# Nanobody mutations against an Enterococcus DUF960 domain-containing protein

Target, a DUF960 domain-containing protein from Enterococcus: MAKEEKEMFQNKGQRYVTKGVMDSLPVEFQALCWNLIDQNVQKQLPLDYLQIFEFSTEKGNQKLVHRQEEPEERKEYLISPKLCLKSVSQKIWVIDSGEYQTMLLPEEY

Starting nanobody (numbered sequentially, not by an antibody scheme): QVQLVESGGRLVQTGGSLRLSCAASGDTFSILLMGWFRQAPGKEREFVAAILRWVGVTYYADSVAGRFTISRDNAKNTVALQMNSLKPEDTAIYYCAAETAGPLISQFDYWGQGTQVTVSS

Predicted complex (target, then binder):
């Protein structure tokens, strides 16, 4: 009988974003990060309490890396201009603390 | 594998309203984004609206902003496009499209067959 893992990121009503993130990441990219987490929740994938999002520009294209350490997973995306108005280079963490989920800059931890 | 079926296209008068619907089936949990495109005769297919499936954030082309509203029903795996204040230039075949978050977000990997909307003057 397989033991069920604790499910991360279940409580969507308890989500917070720091001032640092509000000042540095456009709201559409914030929404995309939450949406990628929620897609994985719906697919019942095992999620780390820490979700890492790395926004960067490569040769004029907006890139996003979404990764976690345990279990180790990494997905890389190019983001269409339809979803963004400007390029962003920024590392973002999303942490499930049990009662709350917080989107923050790594230096804010 | 995702299948998309549109419905609701018809003839309407200028200034009228119309609601299109799109039902998704198959591997629906993998859908990241759903949306609508349209193609008028002799023109390229153009983006109309999209919605992020799980958080519900919406995107609109400038030409329809304020007149069209995209909405979703995740329990039924459908999206709808409410089209108000219709103009003759809205006449087109409207296509439902979906993306399952491949390596290019907003490429829209799956397409319906289209539904005709005709707006008479």
């Amino acid at each position: 009988m397989a033991k069920e893992e604790k499910e991360m990121f279940q409580n969507k009503g308890q989500r917070y974003v720091t001032k640092g993130v509000m000042d540095s990441l456009p709201v559409e990219f914030q929404a995309l990060c939450w949406n990628l987490i929620d897609q994985n929740v719906q697919k019942q994938l095992p999620l780390d309490y820490l979700q890492i999002f790395e926004f960067s520009t490569e040769k004029g294209n907006q890139k996003l890396v979404h990764r976690q350490e345990e279990p180790e997973e990494r997905k890389e995306y190019l983001i269409s201009p339809k979803l963004c108005l400007k390029s962003v280079s920024q590392k973002i963490w999303v942490i499930d603390s049990g009662e709350y989920q917080t989107m923050l800059l790594p230096e804010e931890y | 594998q995702v299948q998309l079926v549109e419905s609701g296209g018809r003839l309407v008068q200028t200034g009228g309203s119309l609601r299109l619907s799109c039902a998704a089936s198959g591997d629906t949990f993998s859908i990241l984004l759903m949306g609508w495109f349209r193609q008028a005769p002799g023109k390229e297919r153009e983006f109309v609206a999209a919605i992020l499936r799980w958080v519900g954030v919406t995107y609109y082309a400038d030409s329809v902003a304020g007149r069209f509203t995209i909405s979703r029903d995740n329990a039924k795996n459908t999206v709808a496009l409410q089209m108000n204040s219709l103009k003759p230039e809205d006449t087109a075949i409207y296509y439902c499209a979906a993306e399952t978050a491949g390596p290019l977000i907003s490429q829209f990997d799956y397409w319906g067959q289209g539904t005709q909307v005709t707006v008479s003057s």

All structures and outcomes were computed by structure prediction, and none was measured in an assay.

## Val57 to Ile and Pro103 to Glu

In the starting design, the initial reference, Val57 (CDR2) packed against target Ala31, and Pro103 (CDR3) formed a backbone hydrogen bond with target Leu78. Engineered into the reference, the mutations greatly loosened predicted binding. The variant could not be placed reliably, and neither mutation could be singled out.

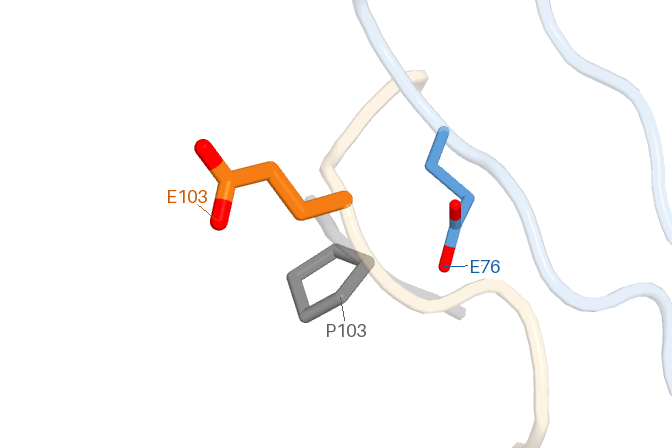
Pro103 to Glu near target Glu76, with the old side chain gray, the new one orange and target residues blue. Throughout, dashed lines are the polar contacts of just the one model drawn; the text follows the consensus of the predictions, so the two can differ.

## Phe29 to Met and Val57 to Tyr

Phe29 (CDR1) grazed target Gln39, Gln42 and Lys43, while Val57 contacted only target Ala31. This double mutant had enhanced predicted binding and became the reference. Met29 packed against Gln42 and hydrogen-bonded to Gln39 through its backbone, and Tyr57 covered Val27, Glu28 and Ala31. The aromatic ring plausibly buried more of the target helix, although either mutation could have contributed.

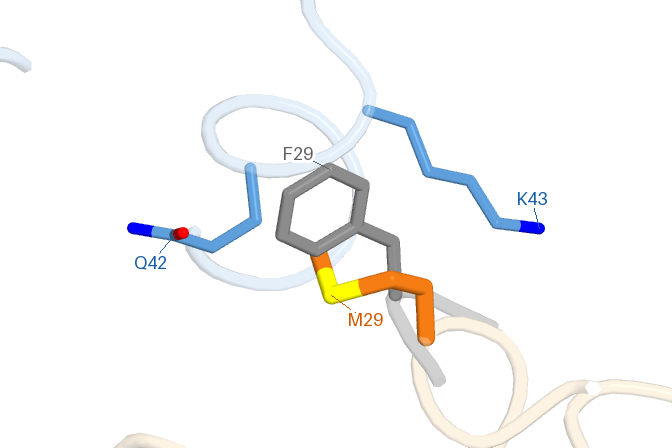
Phe29 to Met beside target Gln42 and Lys43.

## Ala50 to Leu and Ser106 to Lys

Ala50 (CDR2) had no consistent target contact, and Ser106 (CDR3) rested against target Ser80. The variant showed far poorer predicted binding, with no dependable binding geometry. Either larger side chain may have crowded its surroundings.

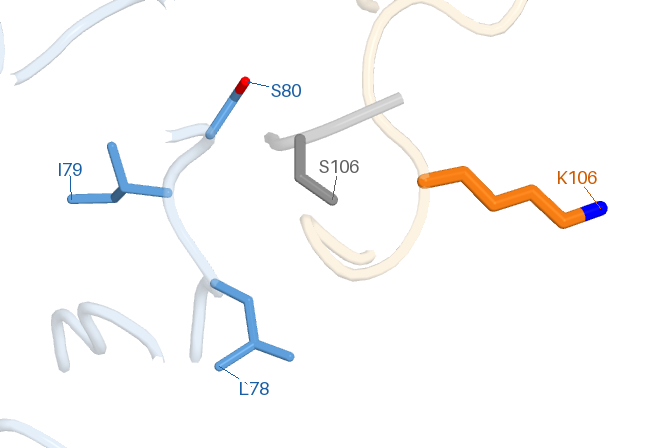
Ser106 to Lys, overlaid on the reference pose, with target Leu78, Ile79 and Ser80.

## Ile31 to Val and Ser106 to Arg

Ile31 (CDR1) only brushed target Gln39, and Ser106 lay against target Ser80. The predicted verdict was much worse binding, and the complex was poorly defined. As with lysine, a long cation at binder position 106 may have fitted badly near target Lys82, but neither was tested alone.

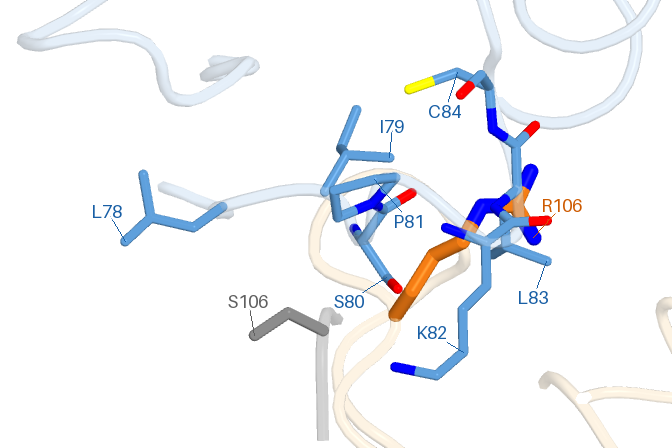
Ser106 to Arg, overlaid on the reference pose, with target residues Leu78 through Cys84.

## Ile31 to Arg and Ala101 to Val

Ile31 and Ala101 (CDR3) made marginal contact with target Gln39 and Lys75, respectively. Introduced together, the mutations sharply weakened predicted binding. No credible complex emerged, and such faint original contacts did not explain the loss.

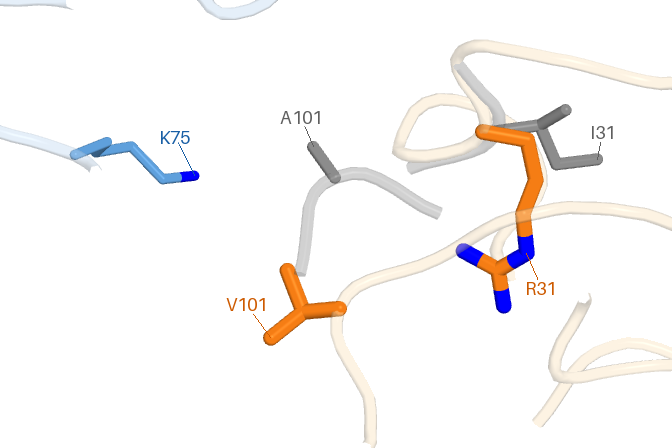
Ala101 to Val and Ile31 to Arg, overlaid on the reference pose, with target Lys75.

## Leu32 to Lys and Tyr59 to Phe

Binder Leu32 (CDR1) packed against target Leu36 and hydrogen-bonded through its backbone to target Asn35. Tyr59 (CDR2) contacted target Glu28 and Leu83 and hydrogen-bonded to the Glu28 backbone. In this mutant, predicted binding was greatly diminished and the placement was uncertain. Lysine brought charge to a hydrophobic contact and phenylalanine lacked the hydrogen-bonding hydroxyl, so either could have been responsible.

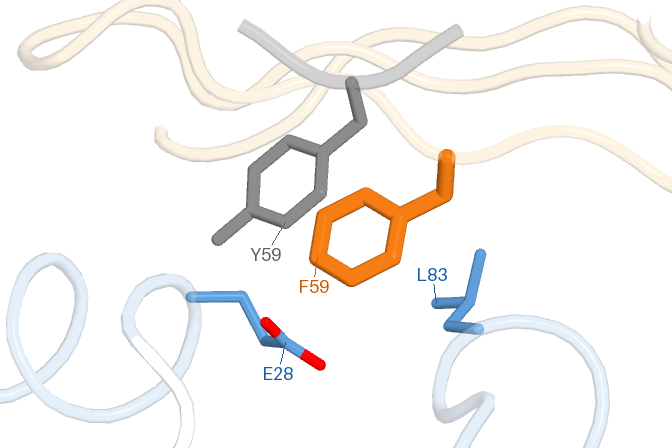
Tyr59 to Phe with target Glu28 and Leu83.

## Met29 to Thr and Gly102 to Phe

Met29 engaged target Gln39 and Gln42, whereas Gly102 (CDR3) skimmed target Tyr77. The variant showed much poorer modelled binding and no reliable orientation. Threonine may have shortened the reach of CDR1, or phenylalanine may have obstructed a loop that needed glycine's compactness.

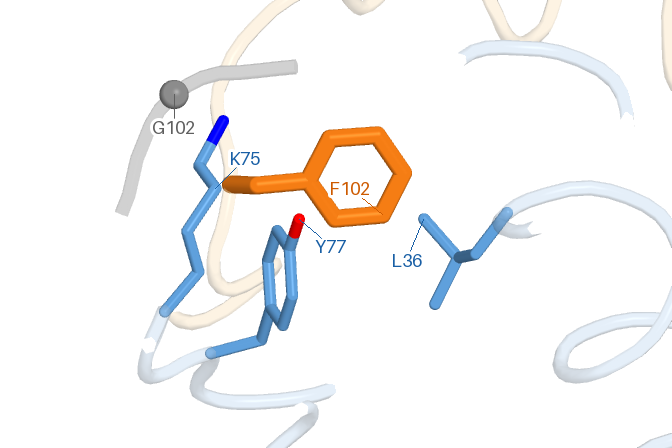
Gly102 to Phe, overlaid on the reference pose, with target Leu36, Lys75 and Tyr77.

## Leu33 to Asp and Ile105 to Gly

Leu33 (CDR1) lay at the edge of contact with target Leu83. Ile105 (CDR3) packed against target Leu32, Tyr77 and Ile79 and paired with the Leu78 backbone. Binding was predicted to worsen severely, and no convincing complex was obtained. Glycine probably emptied a hydrophobic site, although the new charge at binder position 33 may also have mattered.

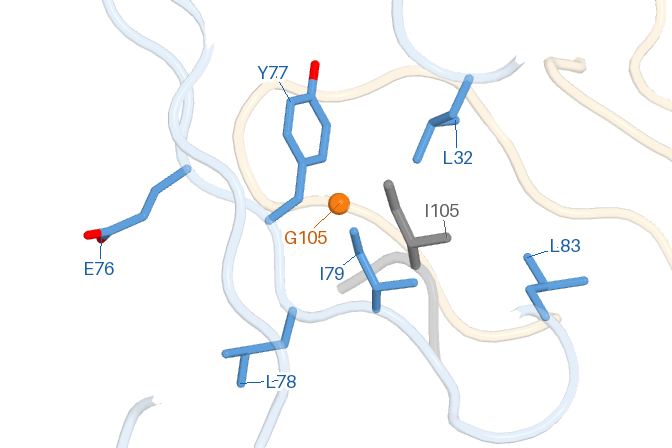
Ile105 to Gly, overlaid on the reference pose, with target residues including Leu32, Tyr77, Leu78 and Ile79.

## Ile105 to Val

Ile105 bridged Leu32 on the target helix and Tyr77 and Ile79 on the target strand. Engineered into the reference alone, valine greatly loosened predicted binding and left the docking uncertain. Valine is also hydrophobic and β-branched but has one carbon fewer, suggesting that the site needed to be filled closely, consistent with the glycine variant.

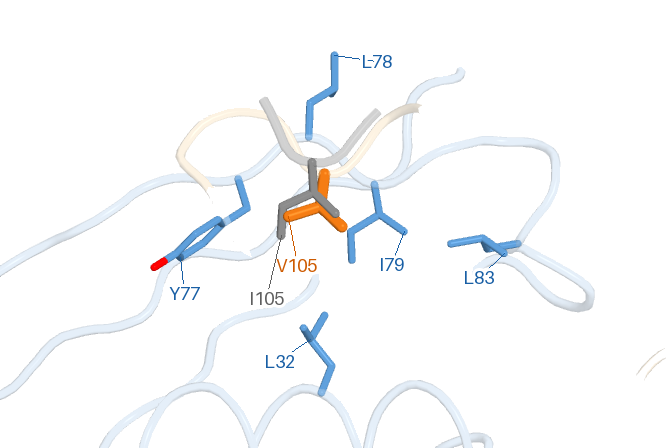
Ile105 to Val among target Leu32, Tyr77, Leu78, Ile79 and Leu83.

## Ile31 to Phe

Ile31 had only glancing contact with target Gln39. The mutant roughly preserved predicted binding and was not carried forward. Phe31 remained just as peripheral, while neighbouring binder Leu32 gained packing against target Leu32 and lost its backbone hydrogen bond to Asn35. The ring apparently found no additional target surface to cover.

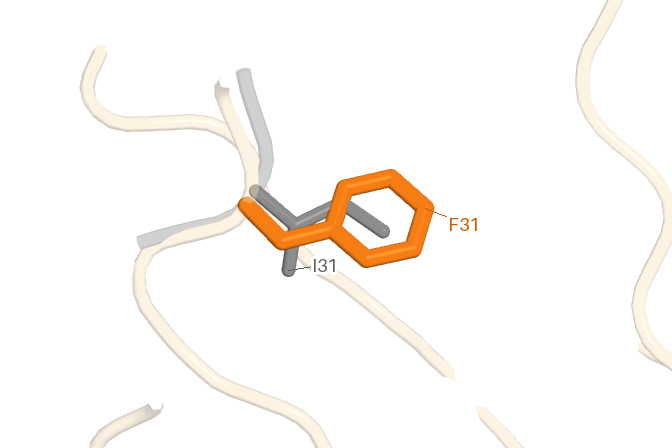
Ile31 to Phe, with no target residue close enough to be drawn.

## Leu33 to Gln and Gly102 to Thr

Leu33 and Gly102 lightly touched target Leu83 and Tyr77, respectively. The variant showed far poorer predicted binding and could not be positioned with confidence. The contacts offered little explanation, though both residues may have supported the shape of the binder's loops.

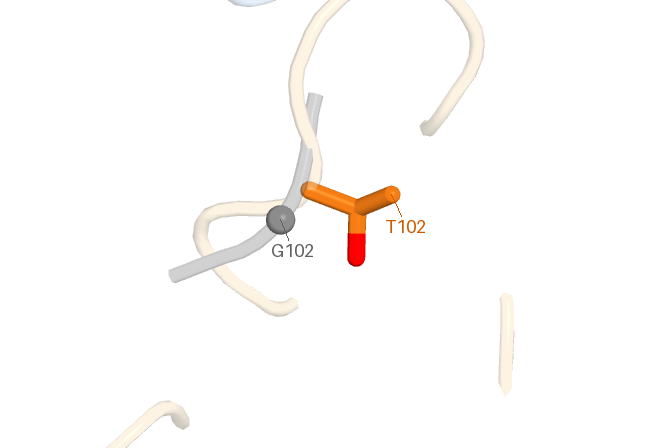
Gly102 to Thr, with no target residue within drawing range.

## Tyr57 to Ser

Tyr57 lay across target Val27, Glu28 and Ala31. The predicted verdict for serine was much worse binding, without a trustworthy arrangement of the two chains. Serine kept a hydroxyl but lost the ring, suggesting that tyrosine's broad packing surface was what mattered.

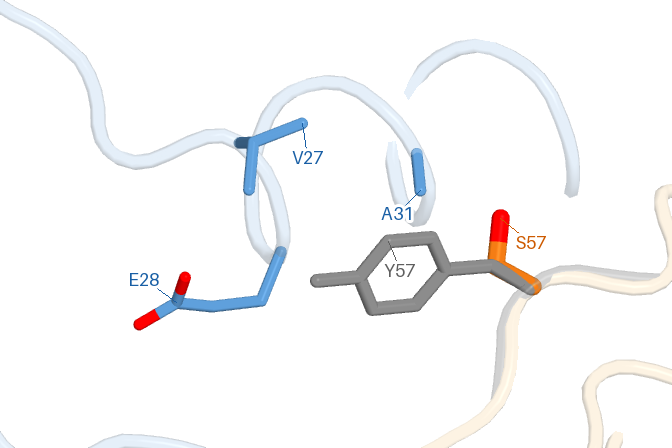
Tyr57 to Ser, overlaid on the reference pose, with target Val27, Glu28 and Ala31.

## Pro103 to Glu

Pro103 hydrogen-bonded to target Leu78, backbone to backbone. Introduced alone, the mutation tightened predicted binding, and this variant became the reference. Glu103 merely grazed target Glu76 and Tyr77, and the hydrogen bond was lost. Framework Phe47 gained packing against target Leu83, but binder Leu104, Ile105 and Ser106 lost packing against target Leu78, Ile79 and Ser80, respectively. These contacts did not explain the gain, which may have come from releasing proline's constraint on the loop.

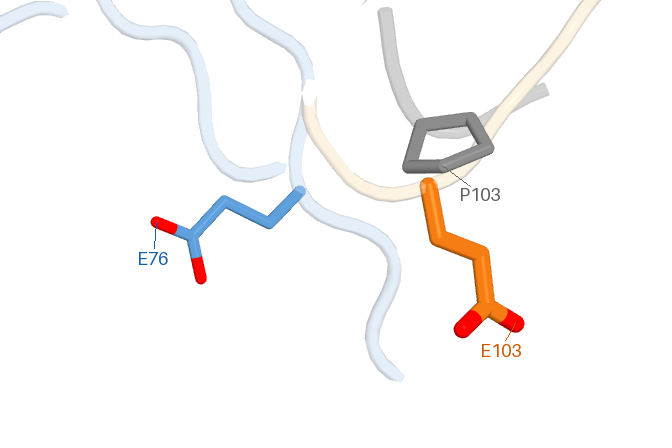
Pro103 to Glu near target Glu76.

## Met29 to Leu and Ser106 to Gly

Met29 contacted target Gln39 and Gln42, while Ser106 now only skirted target Leu78 and Ser80. This mutant had enhanced predicted binding and became the reference. Both new residues made faint contacts, Leu29 with Gln39 and Lys43, and Gly106 with Ser80, Lys82 and Leu83.

Elsewhere, binder Glu103 formed the backbone hydrogen bond with target Leu78, Leu104 regained packing there, and binder Leu32 reached target Gln39, although Phe47 lost its Leu83 contact. Glycine may have let CDR3 settle against the target strand, but the two mutations were not separated.

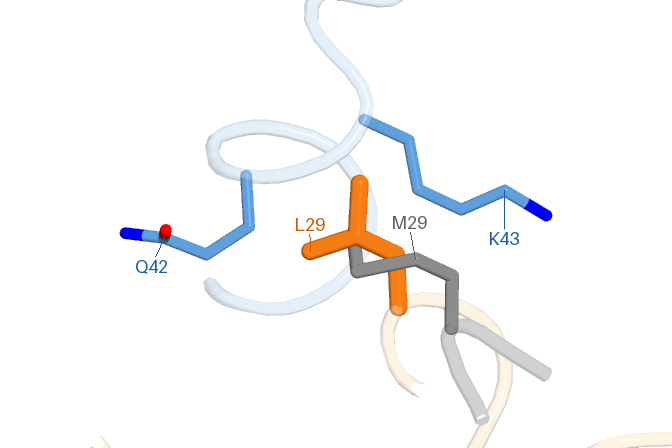
Met29 to Leu beside target Gln42 and Lys43.

## Leu52 to Ser and Ala101 to Asn

Leu52 (CDR2) packed against target Ala31, Leu32 and Asn35, and Ala101 brushed target Gln39, Lys75 and Tyr77. The variant showed poorer predicted binding. Asn101 gained a hydrogen bond to Gln39, but Ser52 kept only a trace of contact with Asn35, and binder Val55 lost its packing against Ala31. The lost hydrophobic packing probably outweighed the new polar contact.

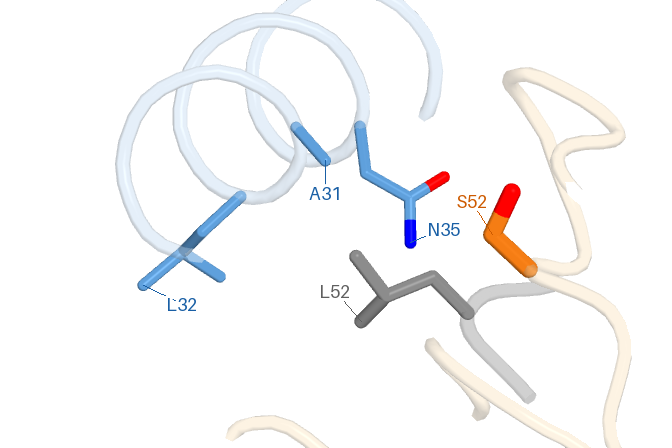
Leu52 to Ser with target Ala31, Leu32 and Asn35.

## Tyr57 to Ile

Tyr57 still spanned target Val27, Glu28 and Ala31. Binding was predicted to worsen greatly with isoleucine, which reached only Ala31. Binder Leu32 also lost its packing against target Gln39, while Ala101 gained a backbone hydrogen bond to target Lys75. Hydrophobicity without the ring's reach appeared insufficient. Ile57 may therefore also have harmed the first variant, although that had a different background.

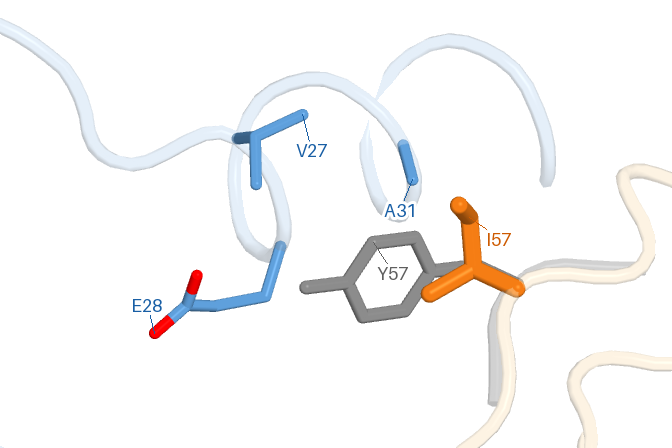
Tyr57 to Ile with target Val27, Glu28 and Ala31.

## Final design and target preferences

The best design carried Phe29 to Leu (by way of Met), Val57 to Tyr, Pro103 to Glu and Ser106 to Gly. It was predicted to bind far better than the starting nanobody, with a confidently modelled interface.

Final sequence: QVQLVESGGRLVQTGGSLRLSCAASGDTLSILLMGWFRQAPGKEREFVAAILRWVGYTYYADSVAGRFTISRDNAKNTVALQMNSLKPEDTAIYYCAAETAGELIGQFDYWGQGTQVTVSS

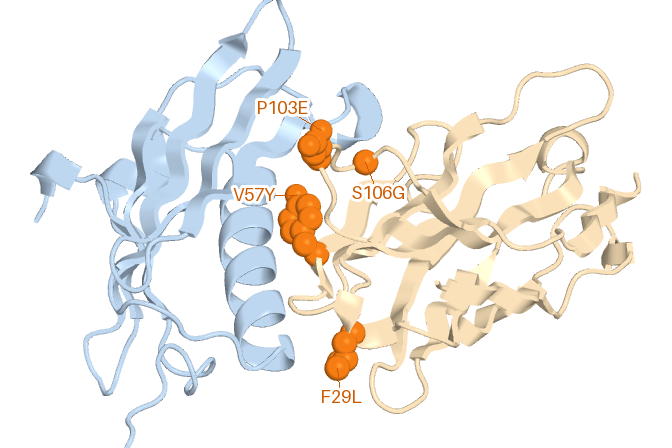
The final complex, with the target pale blue, the binder pale orange and side chains that differ from the start as orange spheres.

Along the target helix from Val27 to Gln42, the predictions favored broad packing by large side chains. Binder position 57 did best with an aromatic ring covering Val27, Glu28 and Ala31. Hydrophobic binder Leu32, Leu52, Trp54 and Val55 covered the rest, with backbone hydrogen bonds from binder Ser30, Leu32, Trp54 and Val55 to target Asn35 or Gln39. Binder Phe37 and Phe47 packed against target Lys82, and Tyr59 against target Leu83.

At the target strand, the predictions favored backbone pairing of CDR3 with Leu78 and Ser80, with binder Leu104 against Leu78 and a full isoleucine at position 105 against target Leu32 and Tyr77. Glutamate was preferred to proline at binder position 103, and the best design had glycine at 102 and 106.

The clearest changes to avoid were smaller side chains at binder positions 57 and 105. On evidence from paired mutations only, the predictions also disfavored polar replacements of binder Leu32, Leu33 or Leu52, larger residues at 102, and long cations at 106.